Scientist: The target is the response regulator SaeR from Thiotrichaceae, possibly just one domain of it: MERQYRLLIIDDEDAILDPYQAFFRKRKFHVDTAHNGKEGLEKLHQDEFDVAIVDIAMPVMDGISMIRAAREAGIDTDFILLTGHGGEKEAVEALNLHVEAWFYKHEIELPELLEKVQEFAEGMPLDEVRRVLSVIPEGEPV

The starting design is a 63-residue minibinder: PPKFPLKGGDAAAFLAALELIVRYSKSPEEAEERMEELFDYFGITYRSRRRVIKVYREIMAAQ

A model of the two together, with the target as the first chain:
């Protein structure tokens, strides 16, 4: 049985949230949404997500502040940032927070975003990785 | 650096290198350092590398 990818979309604009969640749900993702960084952070604490798509400029708590708090809490979700105009300073800060990708919100096409989300959500073949990690260490070569 | 998952050879090369690290490192600490270098080389995402390290530590703790 193929694993269902889990996606969180965090943006204060329903004009973004509504078509984005419909697009990904049609492609069999489990999709949840949040309208600000505080709500997004609460959902990240309550559920496990493979990928989160995060707007930078949001009321209550902005995207960078949310990601920083998530990383401090040990949340390892892979983040994709969306930004309006500007945001280059925030993109540099995002690198220190281990954000995987950064796009201009109004320039990226949904099929391109899907490709990135699928790439990151696919993740590791953990059964094969576990088998490899269970290999018995051999003696140190002399 | 290539990103995971990739078709074909890159995934196989990653897994082969990971096996060698586990088999021949002198300590779990050295193994983790080598794993981080491997992750950088293959462009492994933050989530993926943390999950690999977590599994490795669970295995080591059980021994």
């Amino acid at each position: 049985m193929e694993r269902q990818y889990r996606l969180l979309i965090i943006d204060d604009e329903d004009a973004i949230l509504d078509p984005y969640q419909a697009f990904f749900r049609k492609r069999k993702f489990h999709v949840d949404t949040a309208h600000n960084g505080k709500e997004g952070l609460e959902k990240l604490h309550q559920d496990e997500f493979d990928v989160a798509i995060v707007d930078i400029a949001m009321p209550v708590m902005d995207g960078i502040s949310m990601i920083r708090a998530a990383r401090e809490a040990g949340i390892d979700t892979d983040f994709i940032l969306l930004t309006g105009h500007g945001g280059e300073k925030e993109a540099v800060e995002a690198l220190n927070l281990h954000v995987e990708a950064w796009f201009y919100k109004h320039e990226i096409e949904l099929p391109e975003l899907l490709e990135k989300v699928q790439e990151f959500a696919e993740g590791m073949p953990l059964d094969e990785v576990r088998r490899v990690l269970s290999v018995i260490p051999e003696g140190e070569p002399v | 650096p290539p990103k995971f998952p990739l078709k074909g050879g890159d995934a196989a090369a990653f897994l082969a290198a990971l096996e060698l690290i586990v088999r021949y490192s002198k300590s779990p600490e050295e193994a983790e350092e080598r794993m981080e270098e491997l992750f950088d080389y293959f462009g492994i995402t933050y989530r993926s590398r943390r999950r690999v390290i977590k599994v490795y530590r669970e295995i080591m703790a059980a021994q």

Where do they meet?

Colleague: The binder's first and third helices lie against a largely nonpolar stretch of the target that includes M124, V129, V132 and L133. Nearby, binder T45, Y46 and R47 face an acidic patch around target D50, D76 and D78. All the structures and outcomes we discuss are computed, not measured.

Scientist: What does V22A do in the first helix?

Colleague: The modelled interface improves, making this the best design so far. Valine touches target L133 and V135, while alanine keeps only L133. Elsewhere, binder L18 reaches target V129, binder R51 meets target L126, and binder E58 forms a salt bridge with target R130, though binder V55 leaves target L133. The smaller side chain may let the helices settle differently.

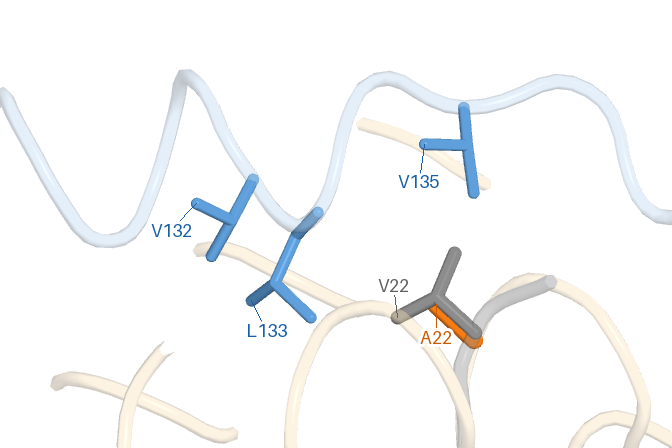
V22A beside target V132, L133 and V135, with the old side chain gray, the new one orange and target residues blue. The close-ups each come from a single predicted structure, whose polar contacts are dashed; the description keeps to bonds found in a majority of the models.

Scientist: What about adding G9E/I59V?

Colleague: Again the modelled interface improves, and both replacements carry forward. Binder position 9, in the first helix, has no stable target contact before or after. In the third helix, valine keeps isoleucine's contact with target S134 but gives up R130 and L133. Binder K7 gains a salt bridge with target E122. These contacts don't establish which replacement helps, or why.

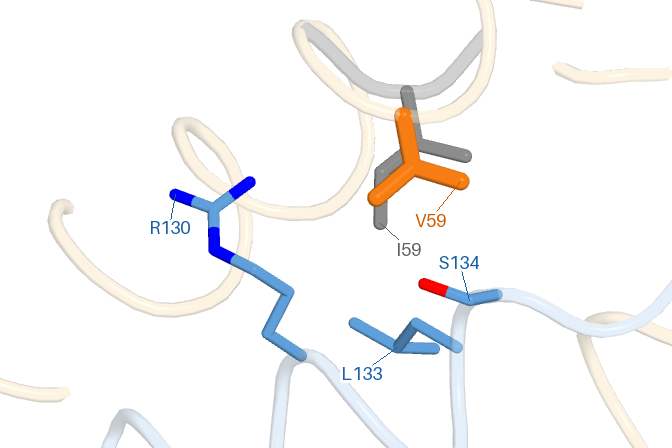
I59V with target R130, L133 and S134.

Scientist: How does K7R/I44V compare with that design?

Colleague: The modelled interface is essentially unchanged, so neither is kept. Both loop replacements preserve the chemistry: arginine pairs with target E122 as lysine does, and valine rests against target M124 as isoleucine does.

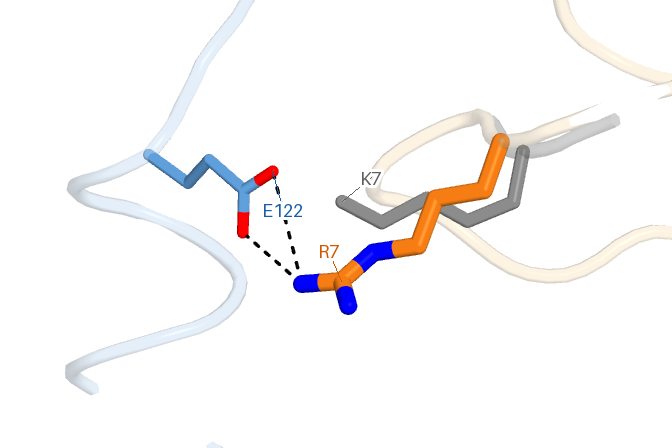
K7R with target E122.

Scientist: And K7R/Y24M?

Colleague: This leaves the modelled interface about level, and the best design so far stands. Arginine again pairs with target E122. In the first helix, methionine loses tyrosine's contact with target E138, and binder R23 loses its salt bridge and backbone hydrogen bond there too. Binder V55 gains contact with target V129. Holding target E138 may therefore matter little.

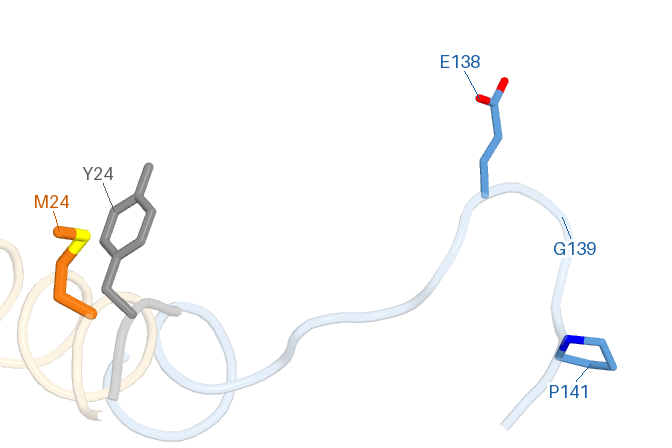
Y24M with target E138, G139 and P141.

Scientist: What happens with R47N, in the third helix?

Colleague: The modelled interface deteriorates sharply, so arginine stays. It forms salt bridges with target D50 and D76 and a hydrogen bond to the backbone of target F49. Asparagine keeps the main-chain hydrogen bond to target D78 and bonds to the backbone of target D76, but cannot replace the charge pairing. Binder R51 also shifts from target D76 to D50, near the positive R3. The acidic patch appears to favor a long, positive side chain.

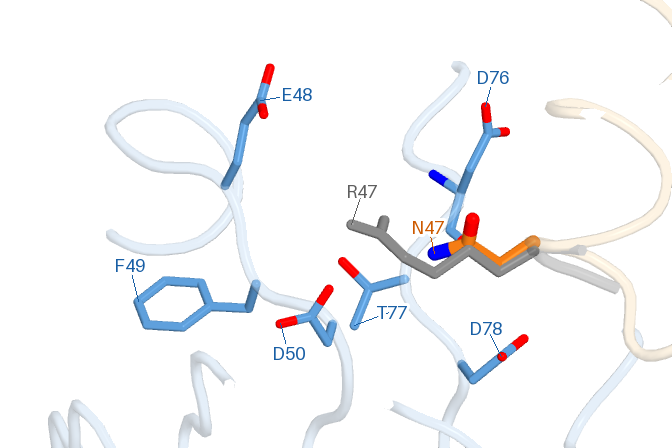
R47N with target F49, D50, D76 and D78.

Scientist: What does A11F/V55I give?

Colleague: The modelled interface improves, and this becomes the best design so far. In the first helix, alanine has no lasting contact, whereas phenylalanine reaches target P125 and E128. In the third, isoleucine retains valine's contact with target R130 and adds L126 and L133. Binder R47 gains a hydrogen bond to the backbone of target F120, while binder F4, E19 and A22 lose some contact. Extra nonpolar bulk plausibly fills space along the target, but neither replacement is tested alone.

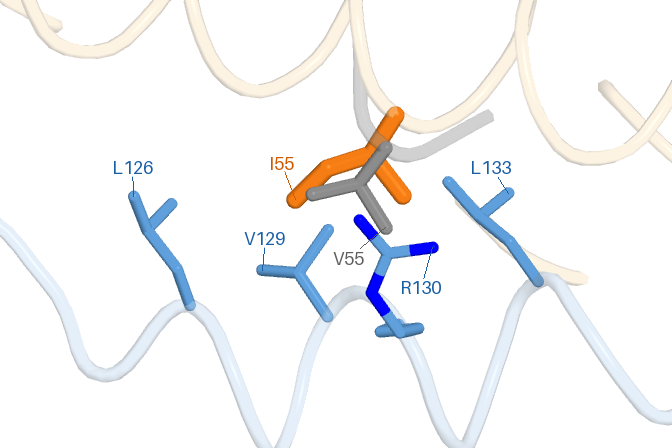
V55I with target L126, V129, R130 and L133.

Scientist: Suppose that design takes R23D?

Colleague: There is no appreciable change in the modelled interface, and the replacement is dropped. This first-helix arginine only grazes target V135 and I136, and aspartate only brushes target P137. So marginal a position seems able to tolerate a reversed charge.

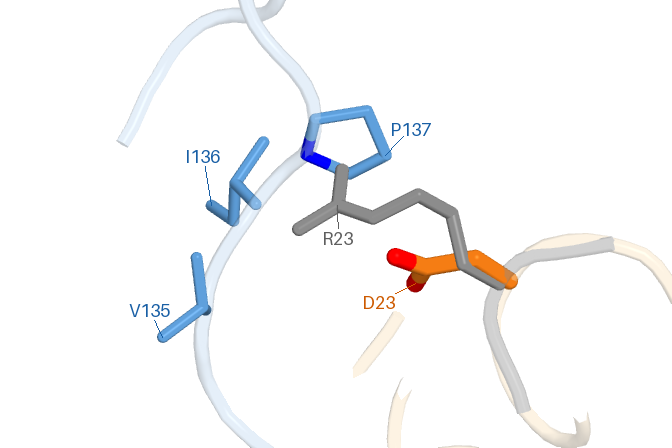
R23D with target V135, I136 and P137.

Scientist: How about Y46Q/R47M?

Colleague: The modelled interface deteriorates greatly, and the pair is set aside. Glutamine still touches target D76 and H98, but tyrosine's contact with target R71 and its backbone hydrogen bond to target E100 disappear. Methionine loses the salt bridges arginine now makes with target D50 and D78, and binder R51 loses its own with target E48 and D76. Length without charge may be insufficient at position 47, although Y46Q could share the blame.

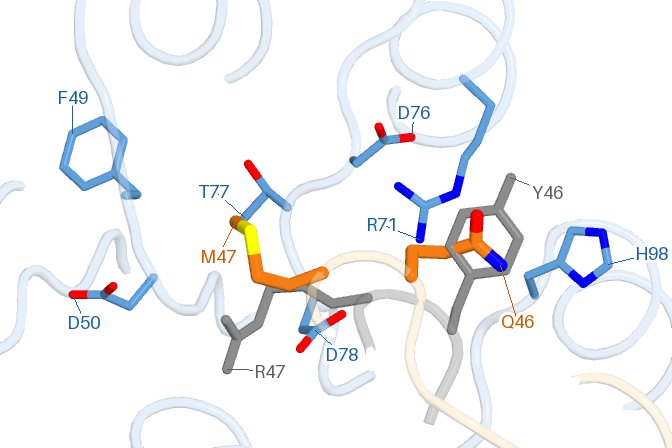
Y46Q/R47M with target D50, R71, D76, D78 and H98.

Scientist: What does F4D do in the binder's opening loop?

Colleague: It makes the modelled interface deteriorate severely, so phenylalanine remains. The ring lies against target G123, whereas aspartate just skims target E119. Binder F11 also loses target E128, and binder R51 its salt bridge with target E48. Trading a broad nonpolar surface for a negative charge near a glutamate is a plausible cause.

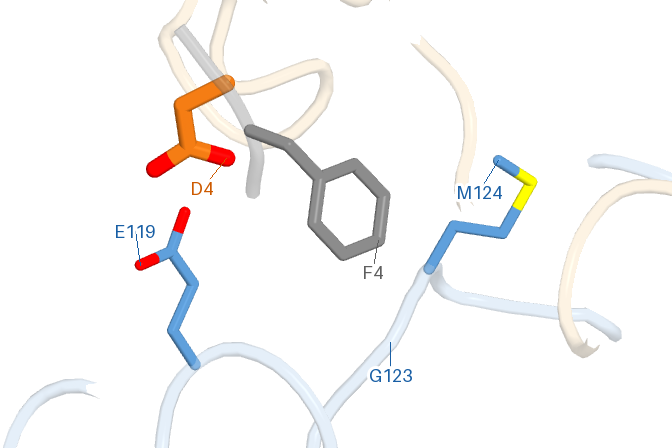
F4D with target E119, G123 and M124.

Scientist: And F14S/R47H?

Colleague: A large deterioration of the modelled interface rules this design out. In the first helix, phenylalanine rests on target M124, which serine scarcely reaches. Histidine hydrogen-bonds to target R71 and touches target D76 and D78, but it is shorter than arginine, usually neutral, and forms no salt bridge. Binder P5 and K7 also lose target E122. Lost nonpolar cover and lost charge pairing could both contribute.

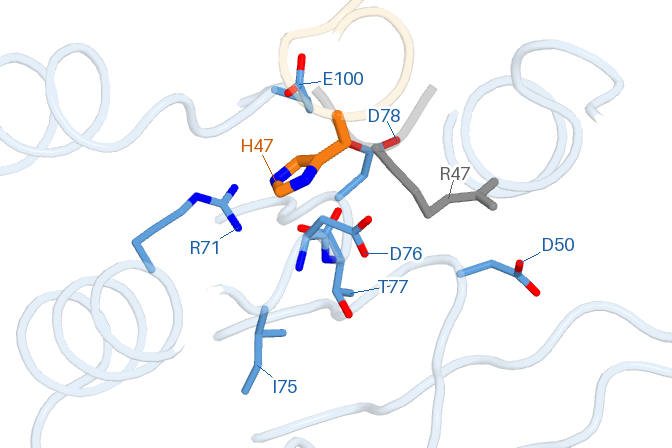
R47H with target D50, R71, D76 and D78.

Scientist: What comes of F4L/T45S?

Colleague: The modelled interface deteriorates, and neither is retained. Leucine loses phenylalanine's contact with target G123 and only brushes target E119. Serine, in the loop before the third helix, keeps threonine's hydrogen bond to target D78 and its contacts with target E100 and F120. As with F4D, binder R51 loses target E48. That suggests the missing ring matters, without clearing serine.

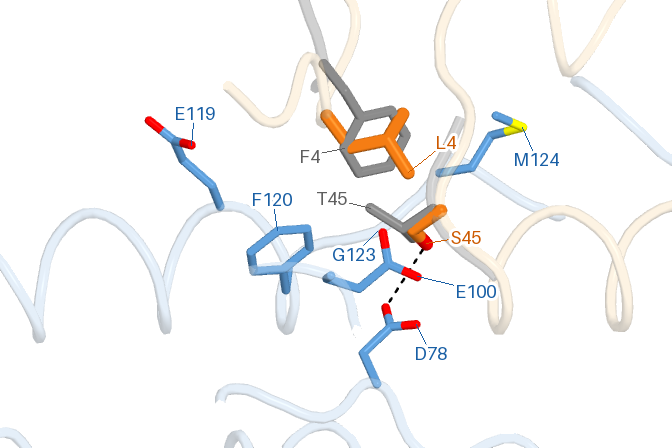
F4L/T45S with target D78, E100, E119, F120 and G123.

Scientist: How does K7L/E58K fare?

Colleague: Here the modelled interface deteriorates, leaving the best design so far in place. Leucine cannot form lysine's salt bridge with target E122. In the third helix, replacing glutamate with lysine removes the bridge to target R130. Neither new side chain finds a steady partner, so lost charge pairing is a likely cause, though the separate costs are unknown.

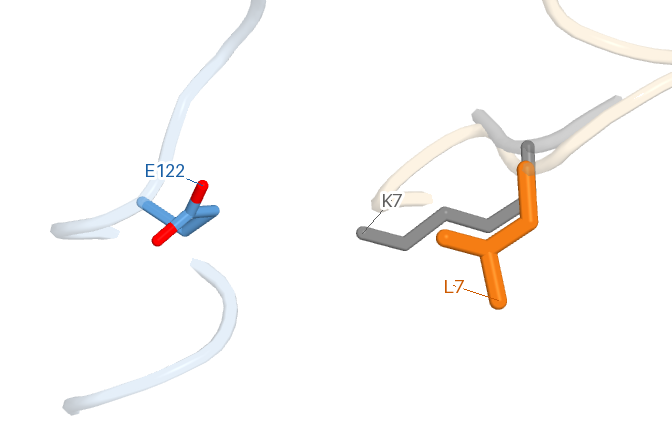
K7L with target E122.

Scientist: What about L15Q/R47E?

Colleague: The modelled interface deteriorates steeply, and both are discarded. Leucine in the first helix nestles against target E128, V129 and V132, while polar glutamine makes only glancing contacts. Glutamate keeps the backbone hydrogen bond to target D78, but puts a negative charge beside it and loses arginine's salt bridges. Those of binder R51 go too. Repulsion may compound the loss of nonpolar contact.

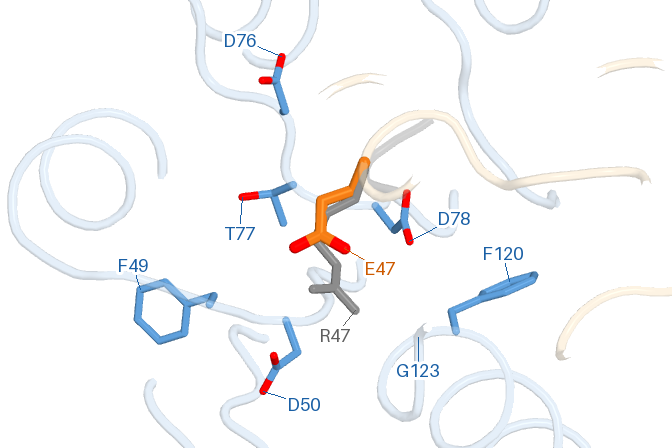
R47E with target D50, D76, D78 and F120.

Scientist: And R51Y/Q63M?

Colleague: With these the modelled interface deteriorates, so they aren't carried forward. Tyrosine in the third helix preserves arginine's contact with target L126 but loses the salt bridges to target E48 and D76. Binder R50 pairs with target D76 instead, apparently without making up the difference. At the binder's tip, methionine touches target P137 as glutamine does, making R51Y the likelier cause.

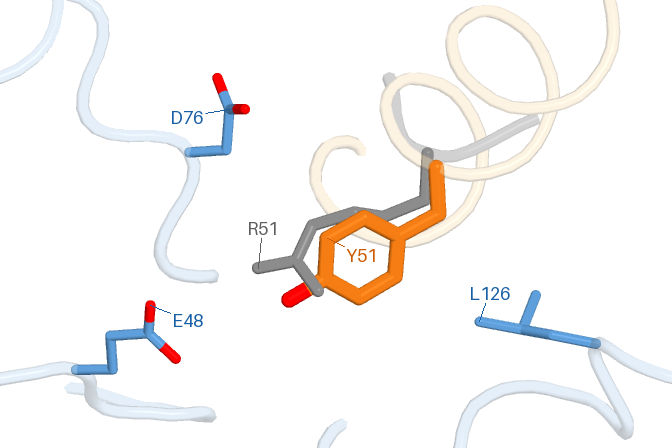
R51Y with target E48, D76 and L126.

Scientist: What is the effect of Y46F/Q63A?

Colleague: The modelled interface deteriorates, and the best design so far is unchanged. Phenylalanine keeps tyrosine's contacts with target R71, D76 and H98, plus the backbone hydrogen bond to target E100. Alanine loses glutamine's contact with target P137. Either that loss or the missing tyrosine hydroxyl could matter; the contacts don't settle it.

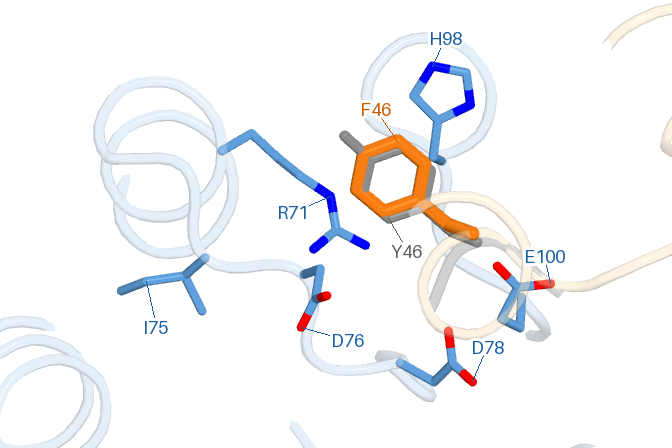
Y46F with target R71, D76, H98 and E100.

Scientist: How does K7A/R51Y do?

Colleague: The modelled interface deteriorates, so neither is adopted. Alanine gives up the salt bridge to target E122, which binder P5 also stops touching. Tyrosine again keeps target L126 while losing target E48 and D76. This fits a preference for positive charge at these positions, though neither is isolated.

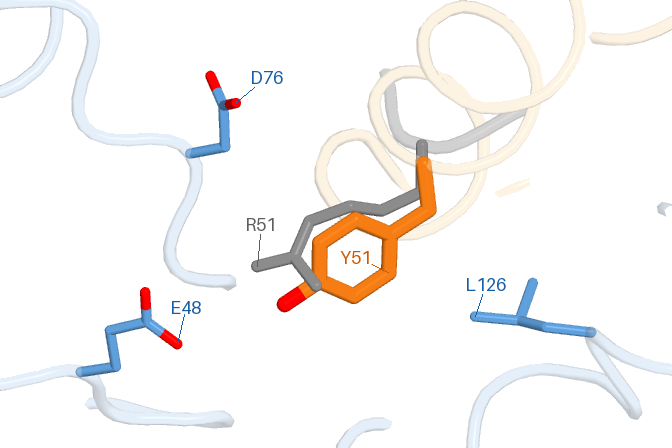
R51Y beside target E48, D76 and L126.

Scientist: Which design is best overall?

Colleague: The one carrying G9E/A11F/V22A/V55I/I59V. Its modelled interface is greatly improved over the start and is predicted with confidence. Its sequence is: PPKFPLKGEDFAAFLAALELIARYSKSPEEAEERMEELFDYFGITYRSRRRVIKIYREVMAAQ

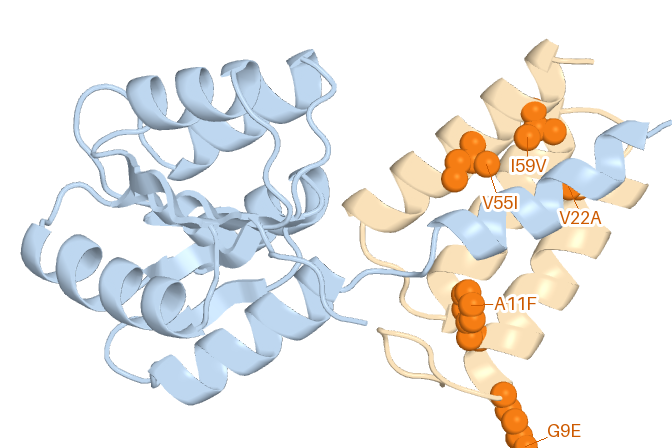
The whole final complex, with the target pale blue, the binder pale orange and side chains that differ from the start as orange spheres.

Scientist: So what does this target want from a binder?

Colleague: The predictions favor long, positive side chains at its acidic patch. Binder R47, paired with target D50 and D78, has the clearest support, and binder R51 appears to help at target E48 and D76. Beside them, binder T45 hydrogen-bonds to target D78, and binder Y46 lies against target R71 and H98. Further out, paired replacements suggest keeping binder K7 opposite target E122 and binder E58 opposite target R130.

Along the target's G123 to L133 stretch, the predictions favor nonpolar cover: aromatic rings at binder positions 4, 11 and 14, leucines at 15 and 18, and isoleucine at 55, though only position 4 among these is tested alone. Bigger isn't always better, since alanine outperforms valine at binder position 22. Above all, the predictions argue against neutralizing or reversing the charge of binder R47, or trading the ring of binder F4 for an acidic side chain.